Researcher: The target is the putative Se/S carrier protein-like domain-containing protein from Thermacetogenium phaeum.

Target sequence: MADGGGSFAVTVFTFPSTHYALKAEKICQEAGVKALLIPLPRDIRADCGLALILRPAMRLRAEELLKGQDVRWDGVHQLAGEGRQGRMWKNLLADPGEGE

Starting nanobody, numbered sequentially: QVQLVESGGGSVQAGGSLRLSCAASGYTFKYSLVAWFRQAPGKGDERVAVILIVLNRTNYADSVKGRFTISQDNAKNTVYLQMNSLKPEDTALYYCASIQIDPGFTLLDNWGQGTQVTVSS

Modelled complex:
């Protein structure tokens, strides 16, 4: 069992509305792409900002899936993590009980 | 800033129940993803349960589905993990984290120190 101390990255999609974010998560998960919604505070006049996070290797597949269902995103970003933070992102995106 | 304190751990016989709490102070969970993780001796961290507070949406590890329930009490700024039908393999240090991404795309995360759960056969 390895304790990951190296760098880790996630791809973050942002959306023009909560509706698109929710649809994007469903589409990815139904297609077997490990993805999770996480809060990303934006304009306070909107109740809540949500972003979709997934592993960078799945970015192109996710874009293909979203385009196929007419889901628009308004940004794509990469966040990097190290040590404990990187382990957290890996654990959030892993199947429960498998990620270590 | 956010300070997270876990409580409710302890020793219990197999088949028993425990309720863990993750209480935040200095700020509200409203815009957080809150997750429970556990670390068993000699194993890596396992994500046990998550709750996206604003939507009250939950997700569980397969190993705990049907036995564990994550919930929130907004008035107390607290997230709970109800653990039923406990098994020796549930023995671990349980800890919570509060997570969001700020508008500058920086990960904002806060961690509790954890509470030990020991399940004897």
């Amino acid at each position: 069992m390895a304790d990951g101390g190296g760098s880790f990255a996630v791809t973050v999609f942002t959306f023009p509305s909560t509706h698109y974010a929710l649809k994007a998560e469903k589409i990815c998960q139904e297609a077997g792409v490990k993805a999770l919604l996480i809060p990303l505070p934006r304009d306070i006049r909107a109740d809540c900002g949500l972003a979709l996070i997934l592993r960078p290797a799945m970015r192109l597949r996710a874009e293909e899936l979203l385009k196929g269902q007419d889901v628009r995103w308004d940004g794509v970003h990469q966040l990097a993590g190290e040590g404990r933070q990187g382990r957290m992102w890996k654990n959030l995106l892993a199947d429960p009980g498998e990620g270590e | 800033q956010v300070q997270l304190v876990e409580s409710g751990g302890g020793s219990v016989q197999a088949g028993g129940s425990l309720r863990l709490s993750c209480a935040a102070s200095g700020y509200t969970f409203k815009y957080s993803l809150v997750a429970w993780f556990r670390q068993a001796p000699g194993k890596g961290d396992e994500r046990v349960a998550v709750i996206l507070i604003v939507l009250n949406r939950t997700n569980y590890a397969d190993s705990v589905k049907g036995r564990f329930t994550i919930s929130q009490d907004n008035a107390k700024n607290t997230v709970y993990l109800q653990m039923n039908s406990l098994k020796p393999e549930d023995t671990a240090l349980y800890y919570c984290a509060s997570i969001q991404i700020d508008p500058g795309f920086t990960l904002l995360d806060n961690w509790g120190q954890g509470t030990q759960v020991t399940v004897s056969s």

Modeller: Every structure and binding effect here is a computational prediction, not a measurement.

Researcher: Suppose someone swaps Y31P/L52F/L55E into the binder. Is that an upgrade?

Modeller: No, a large predicted downgrade. Binder Leu52 in CDR2 originally rests against target Leu37, Pro39 and Leu50, while binder Tyr31 and Leu55 only graze the surface. The candidate has no reliable pose, and no single mutation can be blamed.

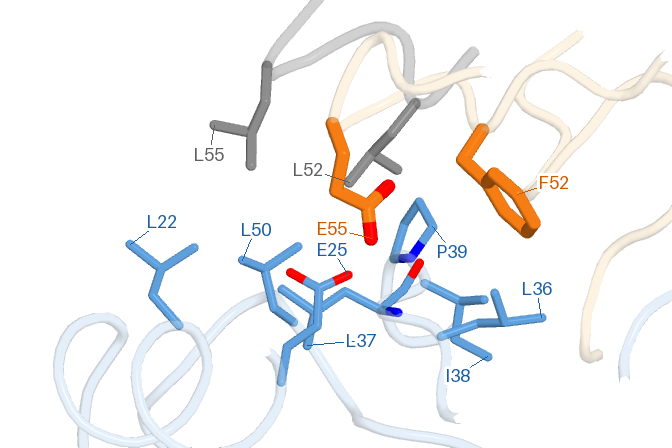
L52F/L55E near target Leu37, Pro39 and Leu50, with old side chains gray, new ones orange and target residues blue. Only one of the repeated predictions is pictured each time, with dashes for its possible hydrogen bonds; the description keeps to bonds found in a majority of the models.

Researcher: Briefly: I101V/D109N and binding?

Modeller: Little predicted effect. In CDR3, Val101 loses isoleucine's contact with target Val12 and backbone hydrogen bond with Pro39, but gains Trp89. Binder Asn109 keeps target Met88 and adds Gln85, so gains may offset losses.

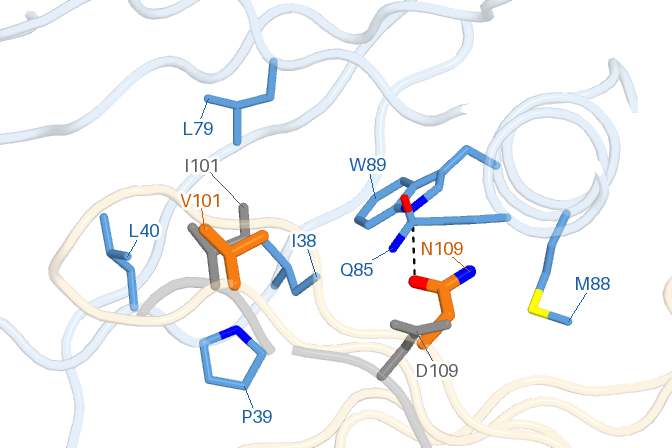
I101V/D109N with target Pro39, Gln85, Met88 and Trp89.

Researcher: Is S32M/F105T an upgrade over the template, our best design so far?

Modeller: No, it's a predicted downgrade. The binder's Phe105 ring in CDR3 lies against target Thr14, Leu40 and His77, whereas threonine merely brushes Leu79. Binder position 32 grazes target Pro39 either way, so the missing ring is a plausible but unisolated cause.

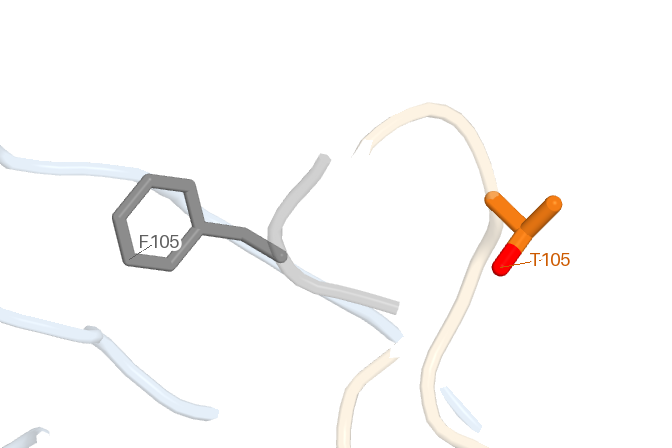
F105T, with the old binder laid onto the new pose.

Researcher: We are deciding what to keep, so should R57A bind worse than the template?

Modeller: No, it should bind about the same. Alanine removes CDR2's salt bridge to target Glu25, while binder Leu52 gains target Ile38. The bridge appears dispensable.

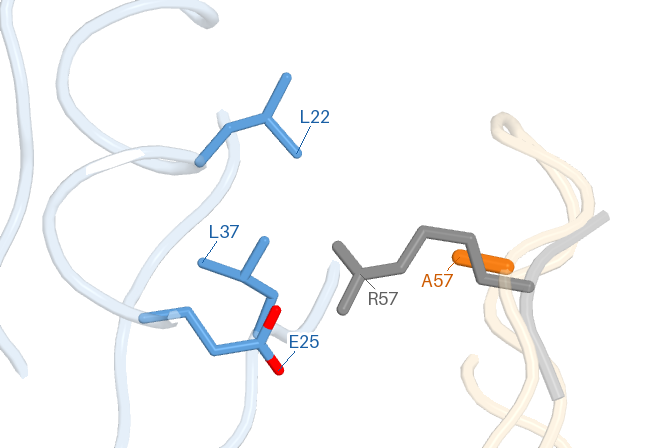
R57A near target Leu22, Glu25 and Leu37.

Researcher: How would I99Q/I101L change engagement with the target?

Modeller: It weakens predicted engagement. In CDR3, polar Gln99 trades target Ile38 and Leu92 for Trp89. Binder Leu101 loses target Val12, Leu79 and the Pro39 backbone bond, and framework Arg47 loses its hydrogen bond to target Leu92. The pair probably fits this hydrophobic surface less well.

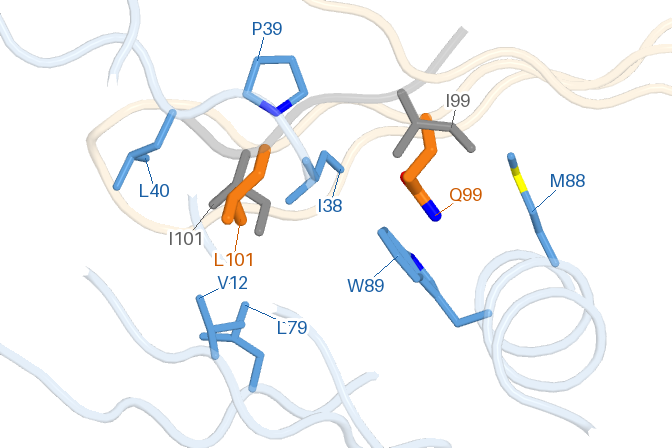
I99Q/I101L with target Val12, Ile38, Leu79 and Trp89.

Researcher: Suppose someone swaps in I101D/P103G/L107T. Is that an upgrade?

Modeller: No, more of a wash in the predictions. Binder Asp101 gives up isoleucine's hydrophobic packing, Gly103 leaves target Pro41, and binder Thr107 leaves target Trp89. The pose shifts, bringing binder Phe105 onto that tryptophan, but the contacts don't fully explain the tolerance.

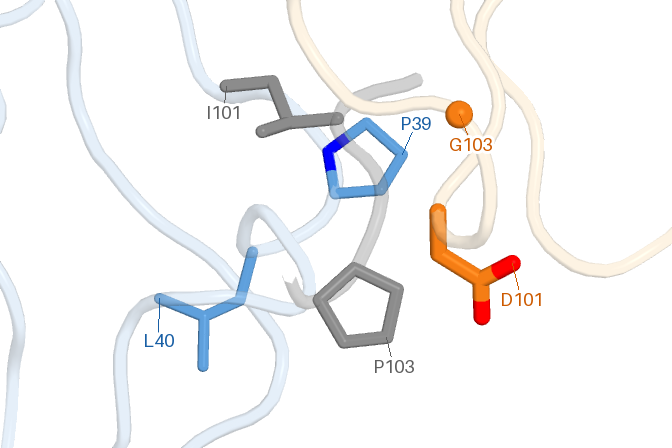
I101D/P103G near target Pro39 and Leu40, with the old binder laid onto the new pose.

Researcher: Briefly: L52T/R57T/G104E and binding?

Modeller: No appreciable predicted effect. Binder Thr52 keeps target Pro39 and hydrogen-bonds to Leu37's backbone, perhaps compensating for reduced packing. Binder Thr57 drops the salt bridge, and position 104 makes no lasting contact either way.

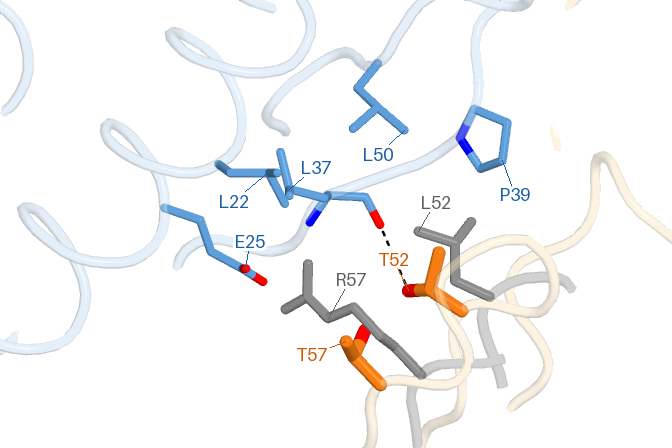
L52T/R57T with target Glu25, Leu37 and Pro39.

Researcher: Is S32E/Q100G an upgrade over the template?

Modeller: No, it's a predicted sideways move. Both positions only skim the target, around Ile38 and Pro39, before and after, which may explain the indifference.

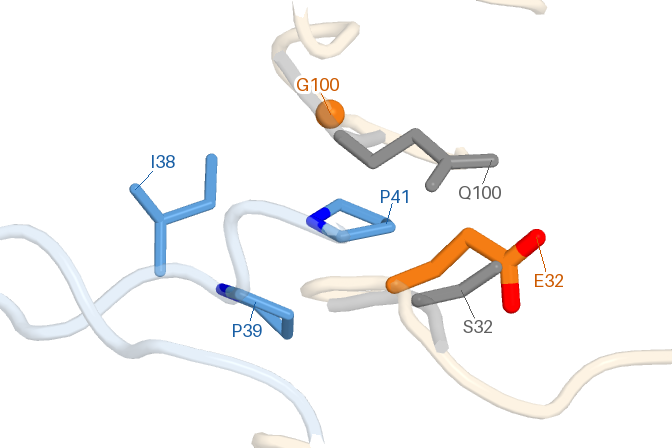
S32E/Q100G near target Ile38, Pro39 and Pro41.

Researcher: Should the I99R candidate bind worse than the template?

Modeller: Yes, it is predicted to be far worse. Binder Ile99 nestles among target Ile38, Met88 and Leu92, and with arginine no dependable pose emerges. A long, charged side chain probably cannot settle into that greasy patch.

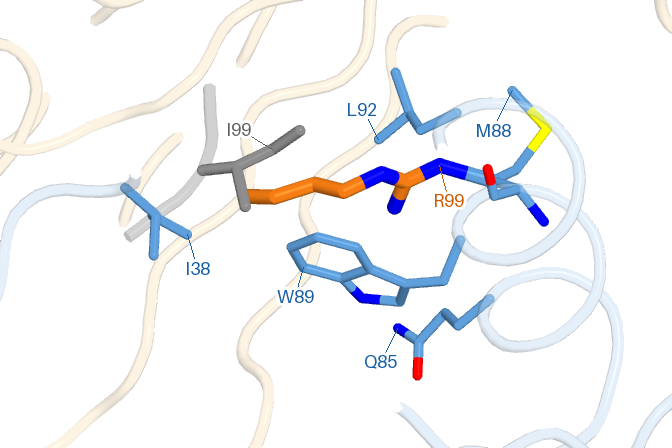
I99R with target Ile38, Met88 and Leu92.

Researcher: How would S32E/I99L change engagement?

Modeller: It strengthens predicted engagement, and this candidate replaces the starting design as the template. Binder Leu99 keeps target Met88 and Leu92 and trades Ile38 for Trp89, to which binder Asp109 now hydrogen-bonds. CDR1's Glu32, like serine, hardly meets target Pro39. Reshaped hydrophobic packing may help, though neither mutation is tested alone.

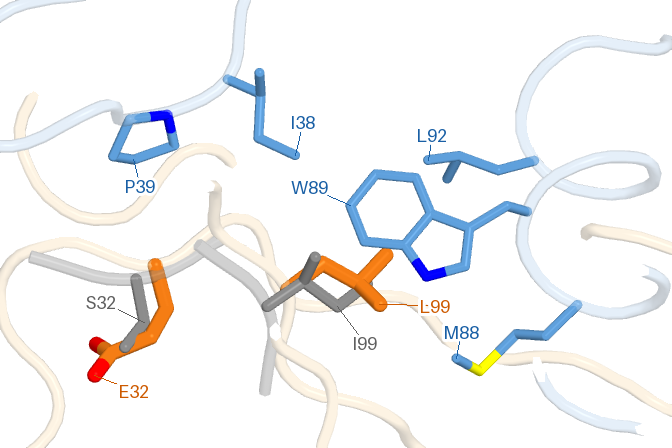
S32E/I99L with target Pro39, Met88, Trp89 and Leu92.

Researcher: Suppose someone swaps in V50D/F105H. Is that an upgrade?

Modeller: No, a predicted downgrade. Binder His105 keeps target His77 and Leu79 but loses Thr14 and Leu40. CDR2's Asp50 loses valine's light touch on target Leu92, and binder Arg47's hydrogen bond there disappears. Added polarity may suit these largely hydrophobic spots poorly.

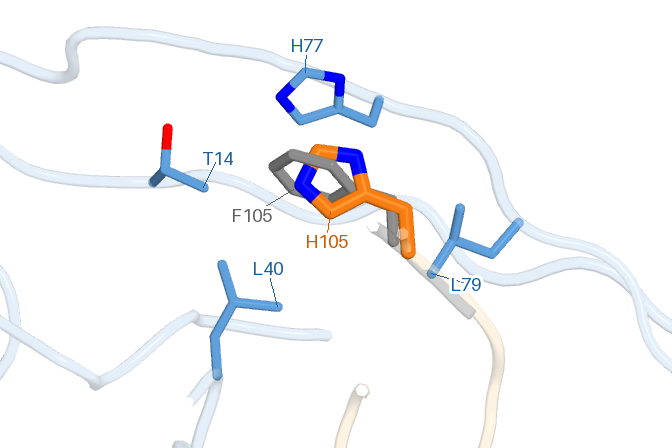
F105H with target Thr14, Leu40, His77 and Leu79.

Researcher: Briefly: D109N and binding?

Modeller: It improves predicted binding and joins the template. Binder Asn109 keeps aspartate's hydrogen bonds to target Gln85 and Trp89 and now also packs against that tryptophan, while contacts elsewhere reshuffle. A neutral amide may be easier to bury than a charge. Its earlier neutral showing comes with I101V, on a different template.

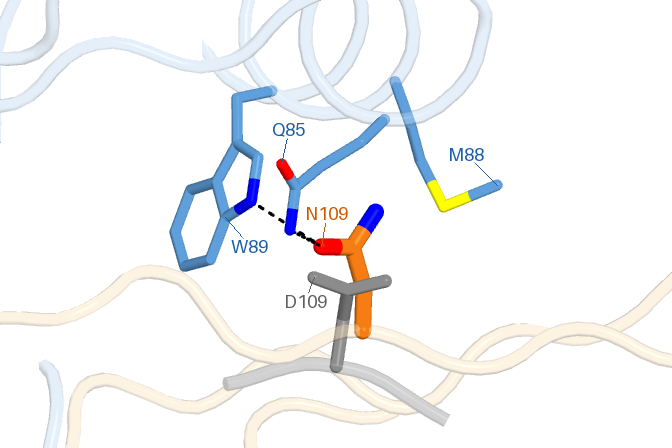
D109N with target Gln85, Met88 and Trp89.

Researcher: Is D102S/P103T/L107F an upgrade over the template?

Modeller: No, it's a predicted downgrade. In CDR3, position 102 stays out of contact and Thr103 retains target Pro41. Binder Phe107 keeps target Val10, Leu79 and Trp89 and adds packing against Ala80, Gly81 and Gln85, though framework Phe37 loses target Leu92. These contacts don't clearly explain the decline.

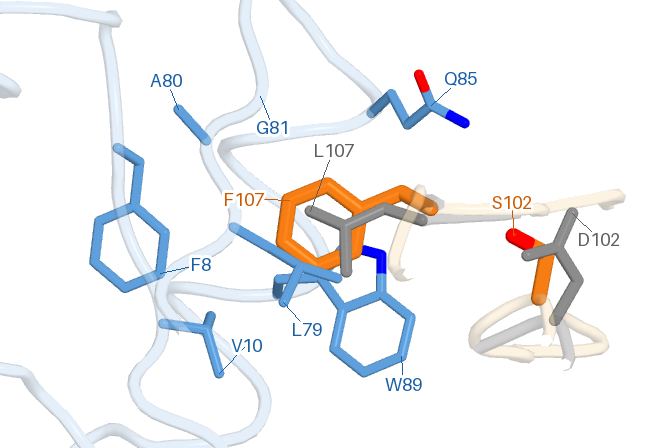
D102S/L107F with target Val10, Leu79, Ala80 and Trp89.

Researcher: Should L33I/I101S bind worse than the template?

Modeller: Yes, it is expected to bind far worse. Small, polar Ser101 loses the binder's snug fit against target Ile38, Leu40, Leu79 and Trp89, and binder Asn109 loses its bond to that tryptophan. CDR1's Ile33 adds target Leu36. Lost packing may matter, but the I101D candidate tolerates similar losses in a shifted pose, and L33I could contribute.

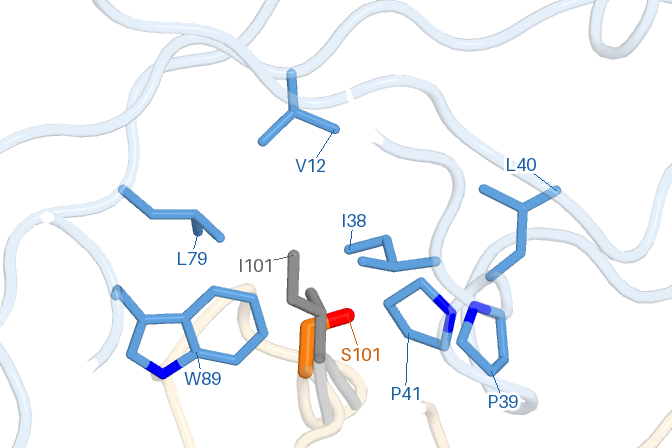
I101S with target Ile38, Leu40, Leu79 and Trp89.

Researcher: How would L52W change engagement?

Modeller: It weakens modelled engagement. Tryptophan hydrogen-bonds to the backbone of target Leu37 but sacrifices leucine's packing against Leu37 and Pro39. The ring is probably too bulky here.

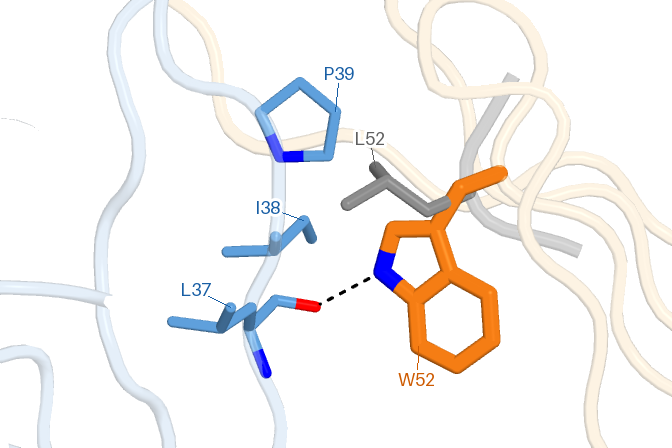
L52W beside target Leu37, Ile38 and Pro39.

Researcher: Suppose someone swaps in L52V. Is that an upgrade?

Modeller: No, a predicted wash. Valine keeps target Pro39 and lets go of Leu37. Together with threonine, it suggests this site accepts smaller side chains more readily than larger ones.

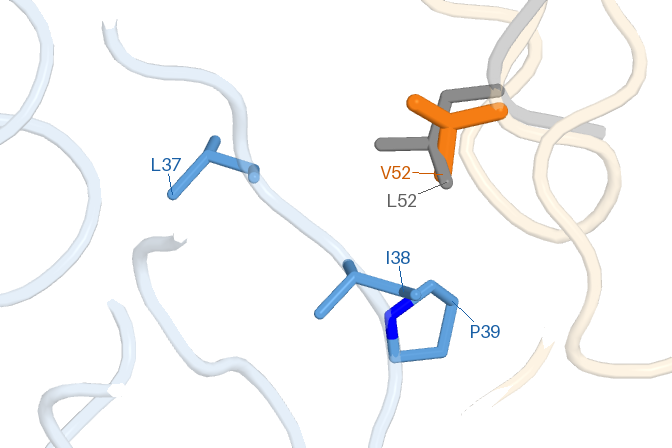
L52V beside target Leu37, Ile38 and Pro39.

Researcher: Briefly: Y31D/V54S/L108K and binding?

Modeller: It improves predicted binding, and all three enter the template. CDR1's Asp31 keeps target Pro39 but loses Pro41, while binder positions 54 and 108 remain peripheral. Elsewhere, binder Val50, Tyr95 and Ile101 gain target Leu36, Met88 and Pro41, respectively. Polar residues may suit the rim, but no single mutation can take the credit.

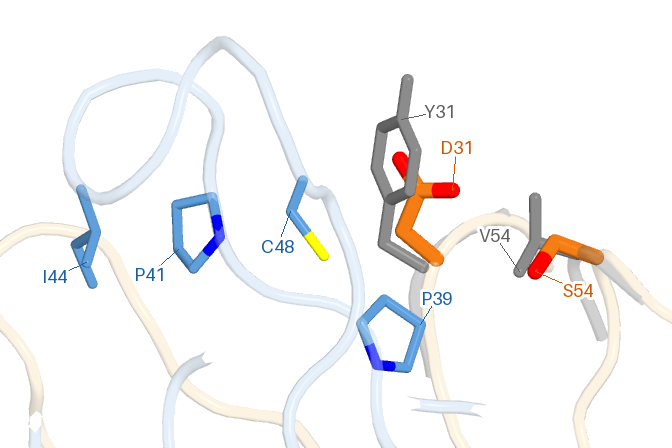
Y31D/V54S near target Pro39, Pro41 and Ile44.

Researcher: Is L107M an upgrade over the template?

Modeller: No, it's a predicted sideways move, so leucine stays. Flexible methionine keeps leucine's partners and also reaches target Gly81 and Gln85, but binder Ile101 loses target Leu40, perhaps cancelling the gain.

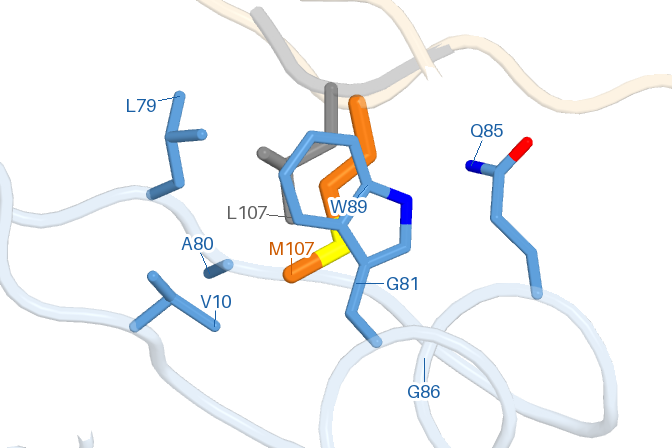
L107M with target Val10, Leu79, Gly81, Gln85 and Trp89.

Researcher: Which design is best overall?

Modeller: The one carrying Y31D/S32E/V54S/I99L/L108K/D109N, predicted to bind far better than the start.

Final sequence: QVQLVESGGGSVQAGGSLRLSCAASGYTFKDELVAWFRQAPGKGDERVAVILISLNRTNYADSVKGRFTISQDNAKNTVYLQMNSLKPEDTALYYCASLQIDPGFTLKNNWGQGTQVTVSS

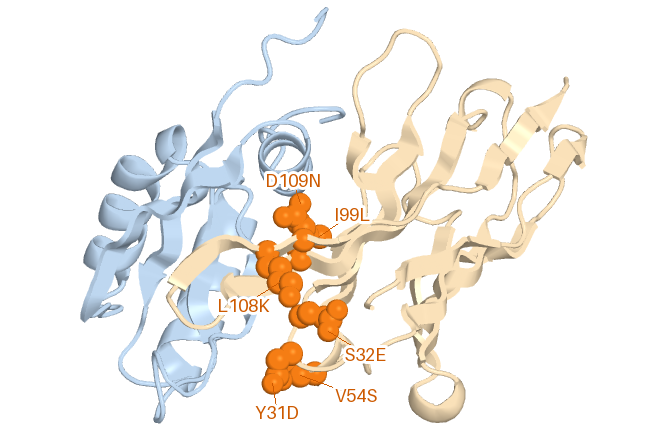
The final complex, with target pale blue, binder pale orange and side chains differing from the start as orange spheres.

Researcher: What does this target want from a binder?

Modeller: The predictions favor hydrophobic coverage of the target's helical Met88, Trp89 and Leu92, supplied by binder Leu99 and framework Phe37 and Trp111, with neutral Asn109 adding hydrogen bonds. They also favor binder Ile101, aromatic Phe105 and aliphatic Leu107 over the target's strands around Ile38 and Leu79. Binder position 52 suits a small or medium side chain, positions 31, 32, 54 and 108 accept polar ones, and Arg57's salt bridge looks optional.

In the binder, they disfavor arginine at 99 and tryptophan at 52. Polar replacements at 101 and 105 look risky, though that evidence comes from combined mutations, and the candidate with Asp101 is an exception.